# A nanobody against ribosomal protein uL23c, substitution by substitution

The starting design is a 124-residue nanobody that sits along the C-terminal stretch of uL23c, a large ribosomal subunit protein from a Klebsormidiales alga. All structures and binding effects described here come from computation, and none has been measured in the laboratory.

Target: MRDIIRRPVFTEKSVQLLEKNQYTFEVDSKATKPEIKSFLESAFQVKVLSVNTHILPKKRASLLGRAVPRPRQKRAIVTLSWGDRIVFFLES

Starting nanobody: QVQLVESGGGSVQAGGSLRLSCAASGSISSFKLLAWFRQAPGKGREGVAVISNGKPGTDAVKGRFTISQDNAKNTLYLQMNSLKPEDTAMYYCAAGPTVNPYGLIITLKEFDYWGQGTQVTVSS

This is the structural model for those sequences.
Amino acid sequence: MRDIIRRPVFTEKSVQLLEKNQYTFEVDSKATKPEIKSFLESAFQVKVLSVNTHILPKKRASLLGRAVPRPRQKRAIVTLSWGDRIVFFLES
Amino acid sequence: QVQLVESGGGSVQAGGSLRLSCAASGSISSFKLLAWFRQAPGKGREGVAVISNGKPGTDAVKGRFTISQDNAKNTLYLQMNSLKPEDTAMYYCAAGPTVNPYGLIITLKEFDYWGQGTQVTVSS
Repeated sequence: MRDIIRRPVFTEKSVQLLEKNQYTFEVDSKATKPEIKSFLESAFQVKVLSVNTHILPKKRASLLGRAVPRPRQKRAIVTLSWGDRIVFFLES
Repeated sequence: QVQLVESGGGSVQAGGSLRLSCAASGSISSFKLLAWFRQAPGKGREGVAVISNGKPGTDAVKGRFTISQDNAKNTLYLQMNSLKPEDTAMYYCAAGPTVNPYGLIITLKEFDYWGQGTQVTVSS
């Protein structure tokens, strides 16, 4: 099974979005919005209202960067219906 | 079927400590998912700490507290140190029979049993 959701993203902005029931994930760079929605709905039994994706920009090009294939970091902001919540825990 | 009863809440000054207890009517060792949640007025219910298939975890955003279980006493604990006024909330224990395969990303629907809550009030 392809790993569509890689990890949650915690920034000041993404933490603020949690109050709006919006969750930010790093996702597989090839994942589409329908794939992200379907995966979350199946895996967590939640209703996804929307998925917004973006790829983080690179600030500068270099010959070494062109010579080393690296997947770009893709993020998804996922809005759940108000009855569904995801809780993130870290191993302690 | 199974009843969870929280205790140990109360009022405490900032910087203080409390230990919350959750007594279960059934065998606590039969649950693969055990957690503490909290809810402040006007806010959604948020996770505090979890034991998922025997592995303890804390809330990724504001986790500062320690969860533990005592199978002999059939009790789940939450140790809260260095309390702050923003920790004021109703605290709930919760239990679920199984864990999902996606680790420590958890939904509230995975918890079949919830306690009535115990109030924690931290004054400055």

Residues are numbered sequentially along each chain, without an antibody numbering scheme. The nanobody makes backbone hydrogen bonds from Pro56 and Thr58 in CDR2 to target Ser92 and Leu90, and from Leu104 and Ile106 in CDR3 to target Phe89 and Val87. Its Tyr102 lies against the target's helical Phe39, Ala43 and Phe44, while its Lys109 forms a salt bridge with target Asp84.

Each mutant is built on and compared with the template, the best design so far.

## 1. G57V + I106T

Predicted binding is greatly reduced. In the template, CDR2 Gly57 grazes target residues Phe89 to Ser92, and CDR3 Ile106 packs against target Phe89. The mutant has no reliable pose. Valine may crowd the first site, or the polar threonine may suit the aromatic ring poorly.

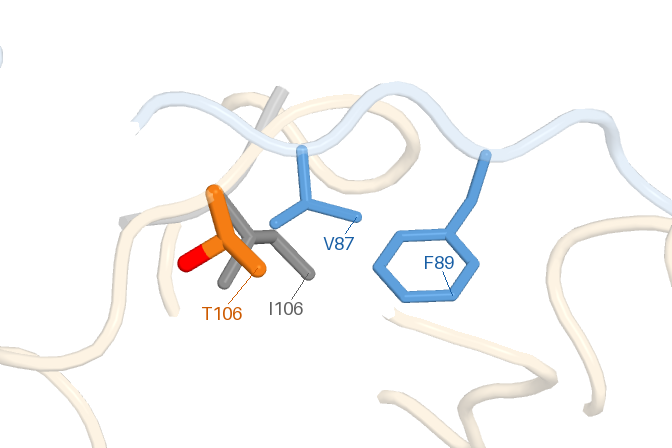
I106T overlaid on the template's pose, with the old side chain gray, the new one orange and target Val87 and Phe89 blue. Only one of the repeated predictions is pictured each time, with dashes for its possible hydrogen bonds; the text goes by what most predictions agree on, which may be fewer bonds.

## 2. L104M

This mutant scores far below the template. Leu104 rests on target Phe89, Leu90 and Glu91, and with methionine the complex cannot be placed with confidence. The old contacts do not explain so large an effect from a similarly hydrophobic residue.

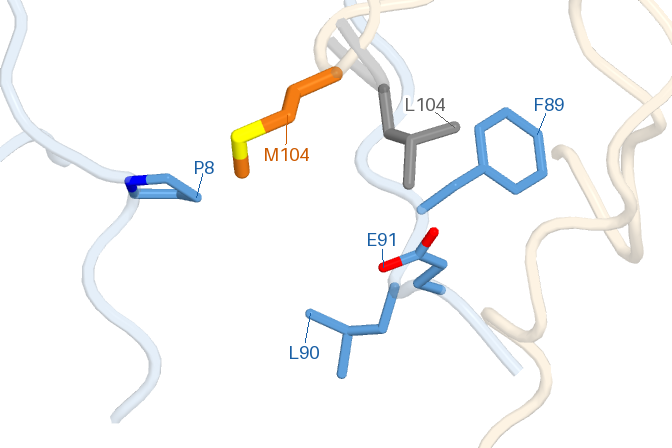
L104M overlaid on the template's pose, near target Pro8, Phe89, Leu90 and Glu91.

## 3. I106K + L108F

The pair is predicted to weaken binding sharply, and no dependable pose emerges. Lysine puts a charge where Ile106 meets target Phe89, while phenylalanine puts a rigid ring where Leu108 meets target Arg85. Either could be responsible.

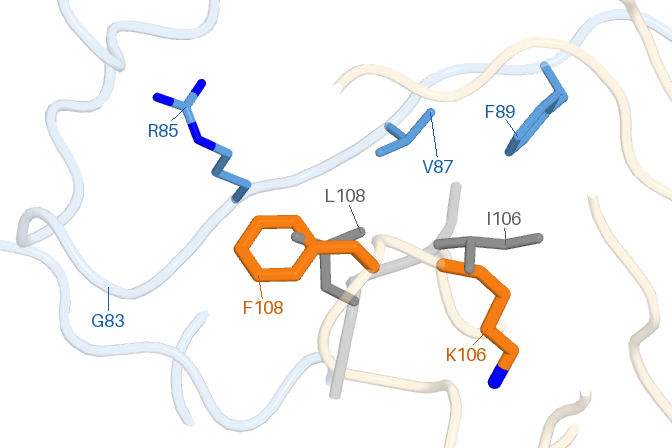
I106K and L108F overlaid on the template's pose, near target Arg85, Val87 and Phe89.

## 4. T58M + L104E

Predicted binding falls steeply. Thr58 and Leu104 bond to the backbone of neighboring target residues, Leu90 and Phe89, and the mutant's pose is uncertain. Glutamate might be repelled by target Glu91, though the loss of threonine could matter as much.

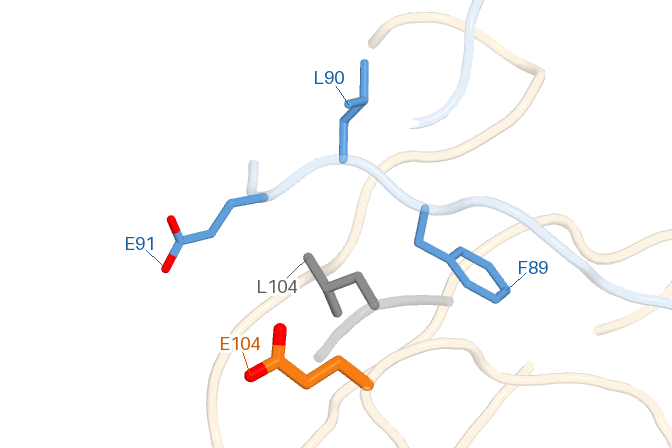
L104E overlaid on the template's pose, near target Phe89, Leu90 and Glu91.

## 5. G57L + L104Q

The mutant scores below the template, without a trustworthy pose. Leucine adds bulk where Gly57 skims the target's C-terminus, and glutamine makes the Leu104 contact with target Phe89 and Leu90 more polar. The two effects cannot be separated.

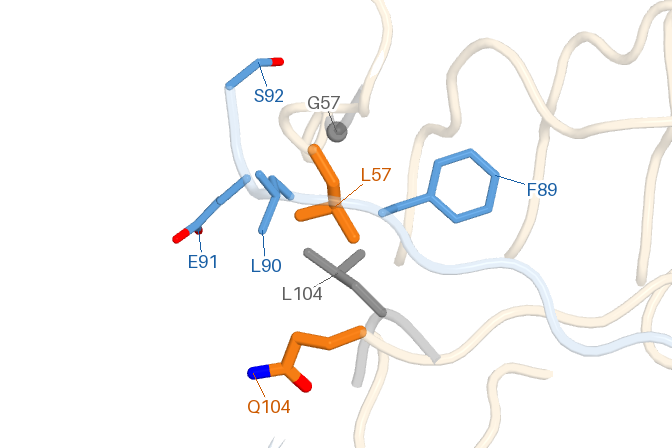
L104Q and G57L overlaid on the template's pose, near target Phe89 through Ser92.

## 6. I105L + L108Y

These substitutions are predicted to weaken binding greatly. In the template, Ile105 packs against target Phe44 and Phe88, and Leu108 against target Arg85. With no convincing pose, either the shifted branch of leucine or the bulk of tyrosine could be the cause.

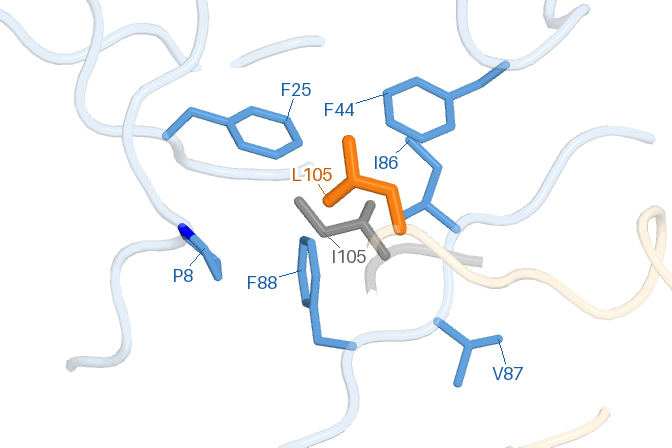
I105L overlaid on the template's pose, among target Pro8, Phe25, Phe44 and Phe88.

## 7. P97R

Predicted binding is much reduced, and the pose becomes uncertain. Pro97 has no persistent contact with the target, so the effect is probably indirect. Its ring restricts the backbone near the base of CDR3 and may help shape the loop.

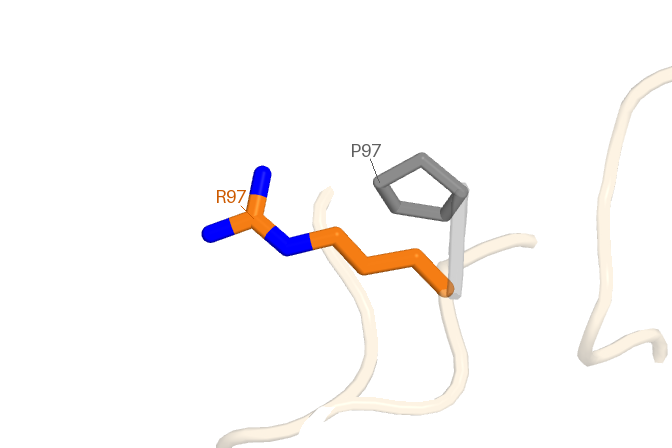
P97R overlaid on the template's pose, with no target residue close enough to be drawn.

## 8. T107S + E110Q

Predicted binding is improved, and this mutant becomes the template. Thr107 packed against target Phe44 and Ile86. Ser107 gives up Ile86 but stays on Phe44 and hydrogen-bonds to its backbone. Gln110 just brushes Phe44, whereas Glu110 had no lasting contact, and the nanobody's Leu108 gains a backbone hydrogen bond with target Arg85.

The smaller serine may let the loop settle closer, though removing the glutamate's charge could also contribute.

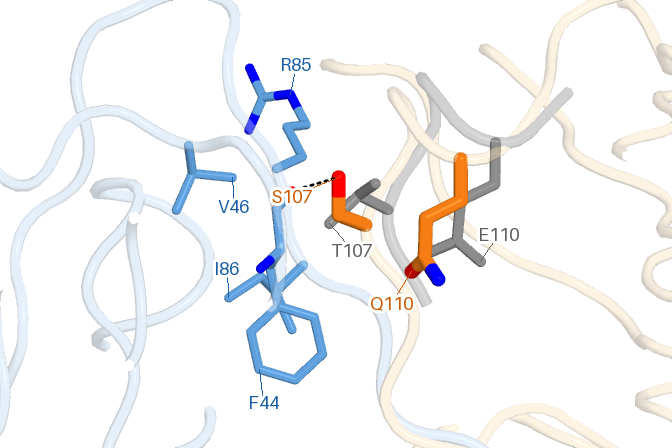
T107S and E110Q beside target Phe44, Val46, Arg85 and Ile86.

## 9. G57S + L104W

This pair scores far below the new template. Ser57 adds a hydrogen bond to the backbone of target Leu90. Trp104 keeps the backbone bond with target Phe89, but its ring reaches toward target Ile5 through Pro8, Phe25 and Phe88. The nanobody's Ile105 picks up target Ile86, while its Pro56 loses the bond to target Ser92. The added contacts may come at the price of a disturbed fit along the target's tail.

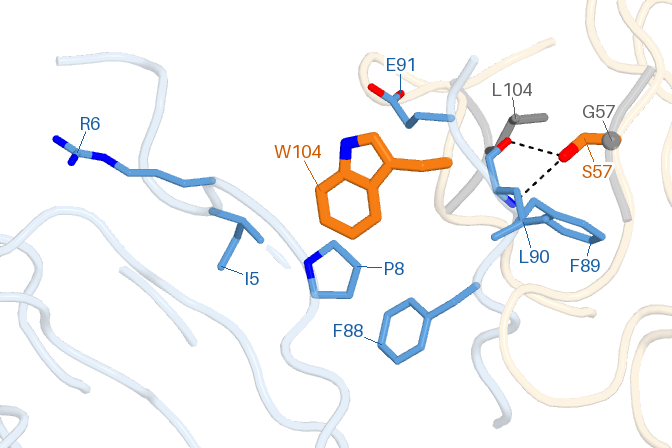
L104W and G57S with target Ile5, Arg6, Pro8 and Phe88 through Glu91.

## 10. L104M

On the current template, methionine is predicted to strengthen binding, and it is carried forward. Met104 keeps leucine's backbone bond with target Phe89 and its packing against Phe89 and Glu91, dropping Leu90. These contacts do not explain the gain.

The same substitution scored far below the starting design in mutant 2. The backgrounds differ only by T107S + E110Q, so a better-seated loop may be what lets the flexible methionine fit.

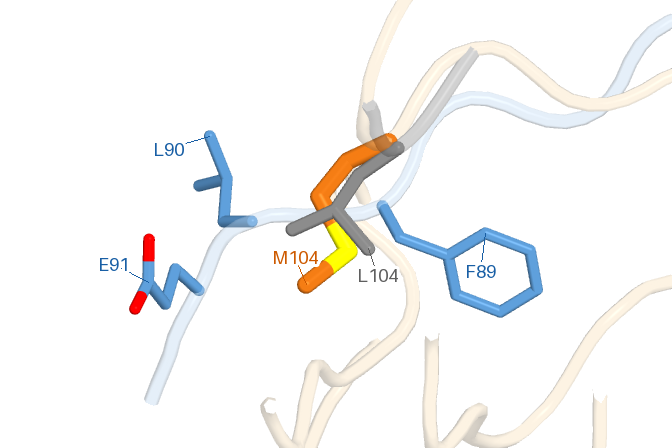
L104M against target Phe89, Leu90 and Glu91.

## 11. G57R

Predicted binding is greatly reduced, with no reliable pose. Gly57 touches the target's tail only lightly, and an arginine here might be expected to pair with target Glu91. The result suggests instead that the site has little room, or needs a backbone shape that glycine adopts most easily.

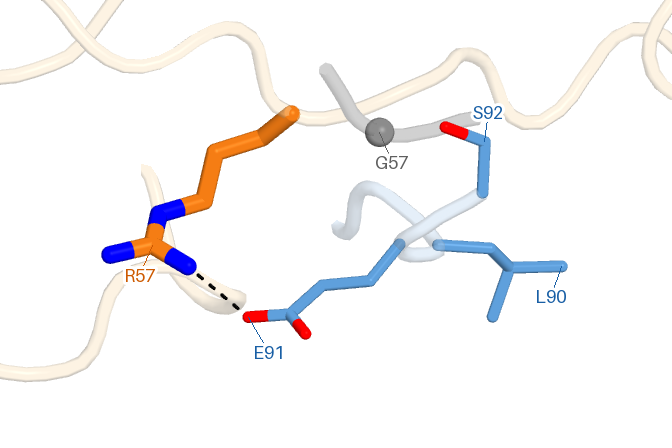
G57R near target Leu90, Glu91 and Ser92.

## 12. G57P

Proline scores far below the template and leaves the pose unresolved. Gly57 sits between the nanobody's Pro56 and Thr58, both bonded to the target's backbone, and a rigid ring could misalign them. Every replacement so far is consistent with a need for glycine's small size or flexibility.

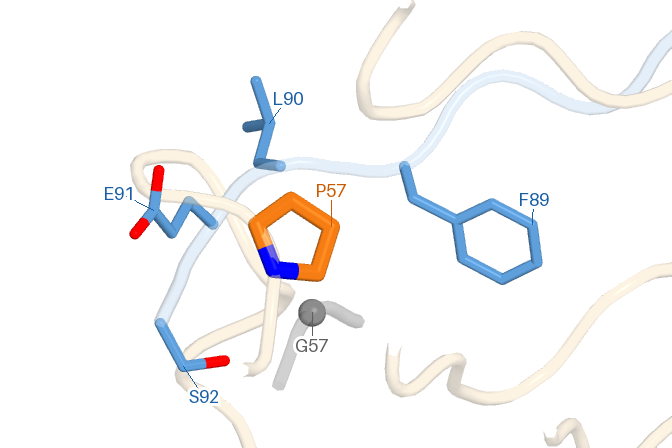
G57P overlaid on the template's pose, near target Phe89 through Ser92.

## 13. L108G

This substitution is predicted to weaken binding severely. Leu108 packs against target Arg85 and bonds to its backbone, whereas the glycine mutant has no credible pose. Removing the side chain altogether may leave this part of CDR3 too mobile.

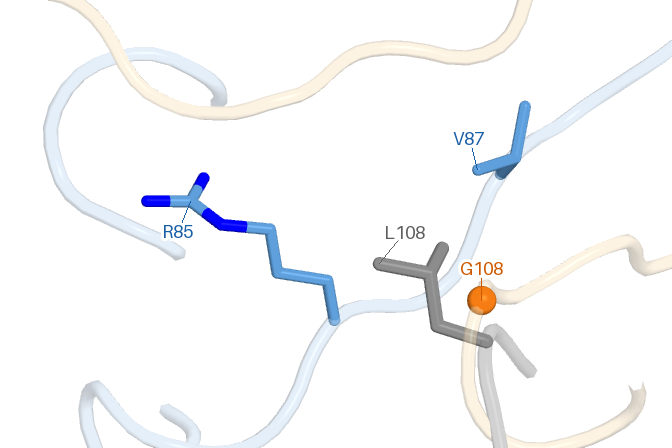
L108G overlaid on the template's pose, near target Arg85 and Val87.

## 14. T58G

Predicted binding drops sharply. Gly58 keeps threonine's backbone bond with target Leu90, but the nanobody loses contacts on either side. Lys55 leaves target Glu91, and Ala60 loses both its packing on target Phe10 and its backbone bond with target Phe88. Threonine's branched side chain probably helps keep this segment extended.

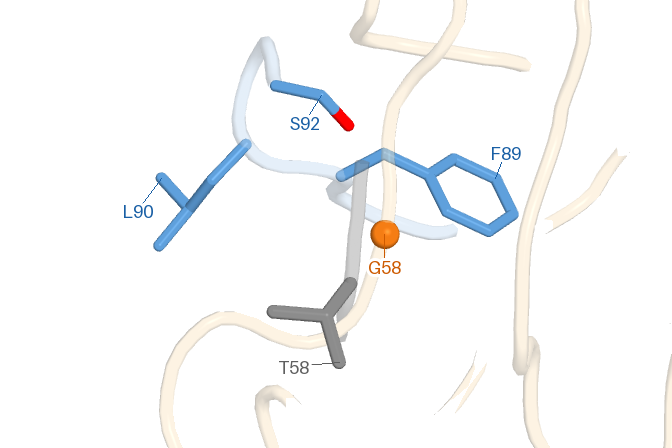
T58G beside target Phe89, Leu90 and Ser92.

## 15. I105L

The mutant scores far below the template. Ile105 now sits among target Pro8, Phe25, Phe44 and Phe88. Leucine keeps the aromatic contacts but trades Pro8 for Ile86. Since the two residues are isomers, shape or backbone preference is the likely cause, and this substitution may also have contributed in mutant 6.

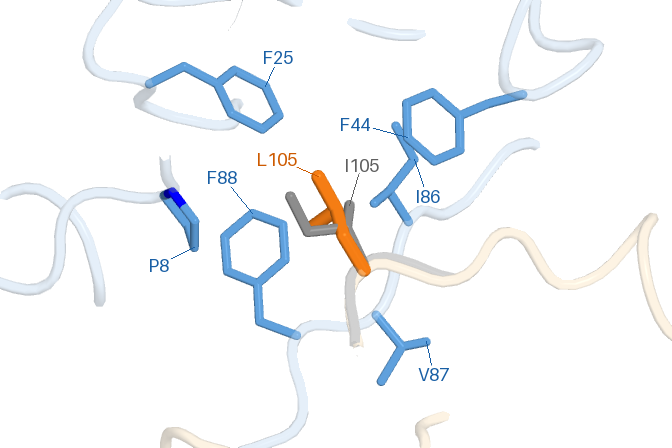
I105L among target Pro8, Phe25, Phe44, Ile86 and Phe88.

## 16. M104F + K109S

Predicted binding is reduced. Phe104 reproduces methionine's contacts with target Phe89 and Glu91. Ser109, like lysine, packs against target Gln45 and bonds to its backbone, but the salt bridge with target Asp84 is gone. The nanobody's Val61 also leaves target Val15. The missing charge pair is a plausible cause, although neither substitution is tested alone.

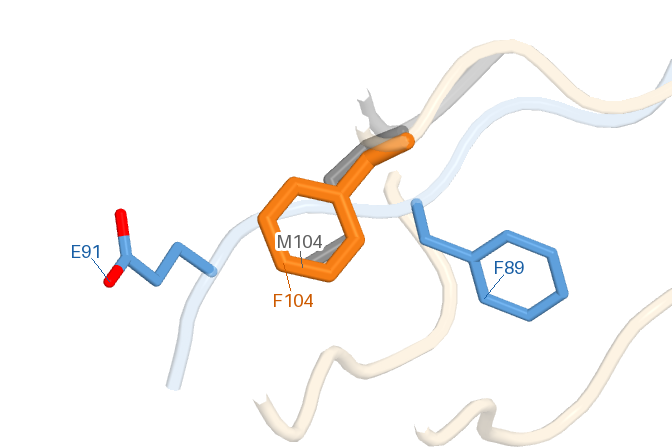
M104F against target Phe89 and Glu91.

## 17. I106V + L108E

The pair is predicted to strengthen binding and is kept. Val106 preserves isoleucine's backbone bond with target Val87 and its packing on target Phe89. Glu108 only grazes target Arg85, without leucine's packing or backbone bond. Further along, the nanobody's Lys109 gains a backbone hydrogen bond to target Gln45, and Gln110 now packs against target Phe44.

Glutamate may complement the arginine's charge, but no salt bridge appears, and neither substitution can be credited alone.

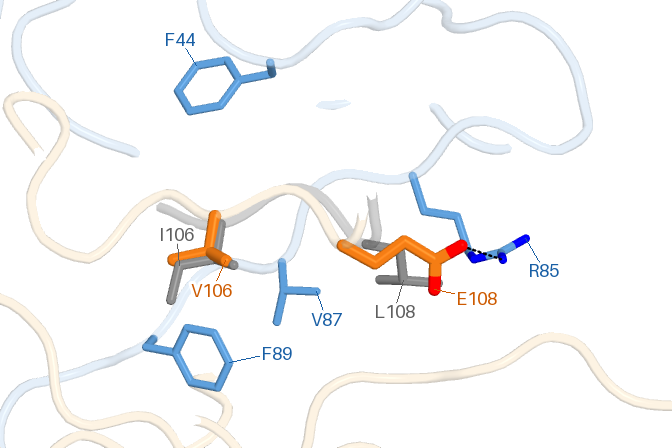
I106V and L108E with target Phe44, Arg85, Val87 and Phe89.

## The best design

Mutant 17 is the best overall, carrying L104M + I106V + T107S + L108E + E110Q, all in CDR3. It scores far above the starting design, and its interface is predicted with confidence.

Final nanobody: QVQLVESGGGSVQAGGSLRLSCAASGSISSFKLLAWFRQAPGKGREGVAVISNGKPGTDAVKGRFTISQDNAKNTLYLQMNSLKPEDTAMYYCAAGPTVNPYGMIVSEKQFDYWGQGTQVTVSS

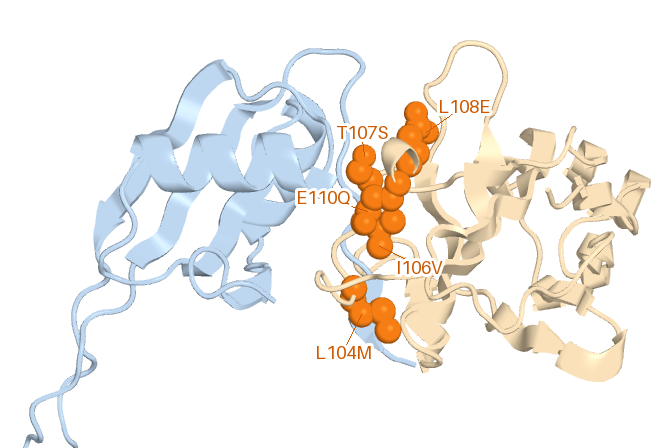
The final complex, with the target pale blue, the nanobody pale orange and the side chains that differ from the start as orange spheres.

## What this target wants

The predictions favor a binder that pairs with the backbone of the target's tail from Val87 to Ser92, here through nanobody positions 56, 58, 60, 104 and 106. In CDR2 they favor glycine at 57 and threonine at 58.

In CDR3, they favor hydrophobic side chains against the target's phenylalanines: isoleucine at 105, valine or isoleucine at 106, and methionine at 104 once Ser107 and Gln110 are present. Tyr102 covers the target's helix throughout but is never varied. Toward the end of the loop, the favored set is polar: Ser107 and Gln110 at target Phe44, Glu108 near target Arg85, and Lys109 paired with target Asp84.

The predictions argue against a side chain at 57, glycine at 58 or 108, leucine at 105 and arginine in place of Pro97. Aromatic residues at 104 or 108, and polar ones at 104 or 106, also score poorly, though they are tested only alongside other substitutions.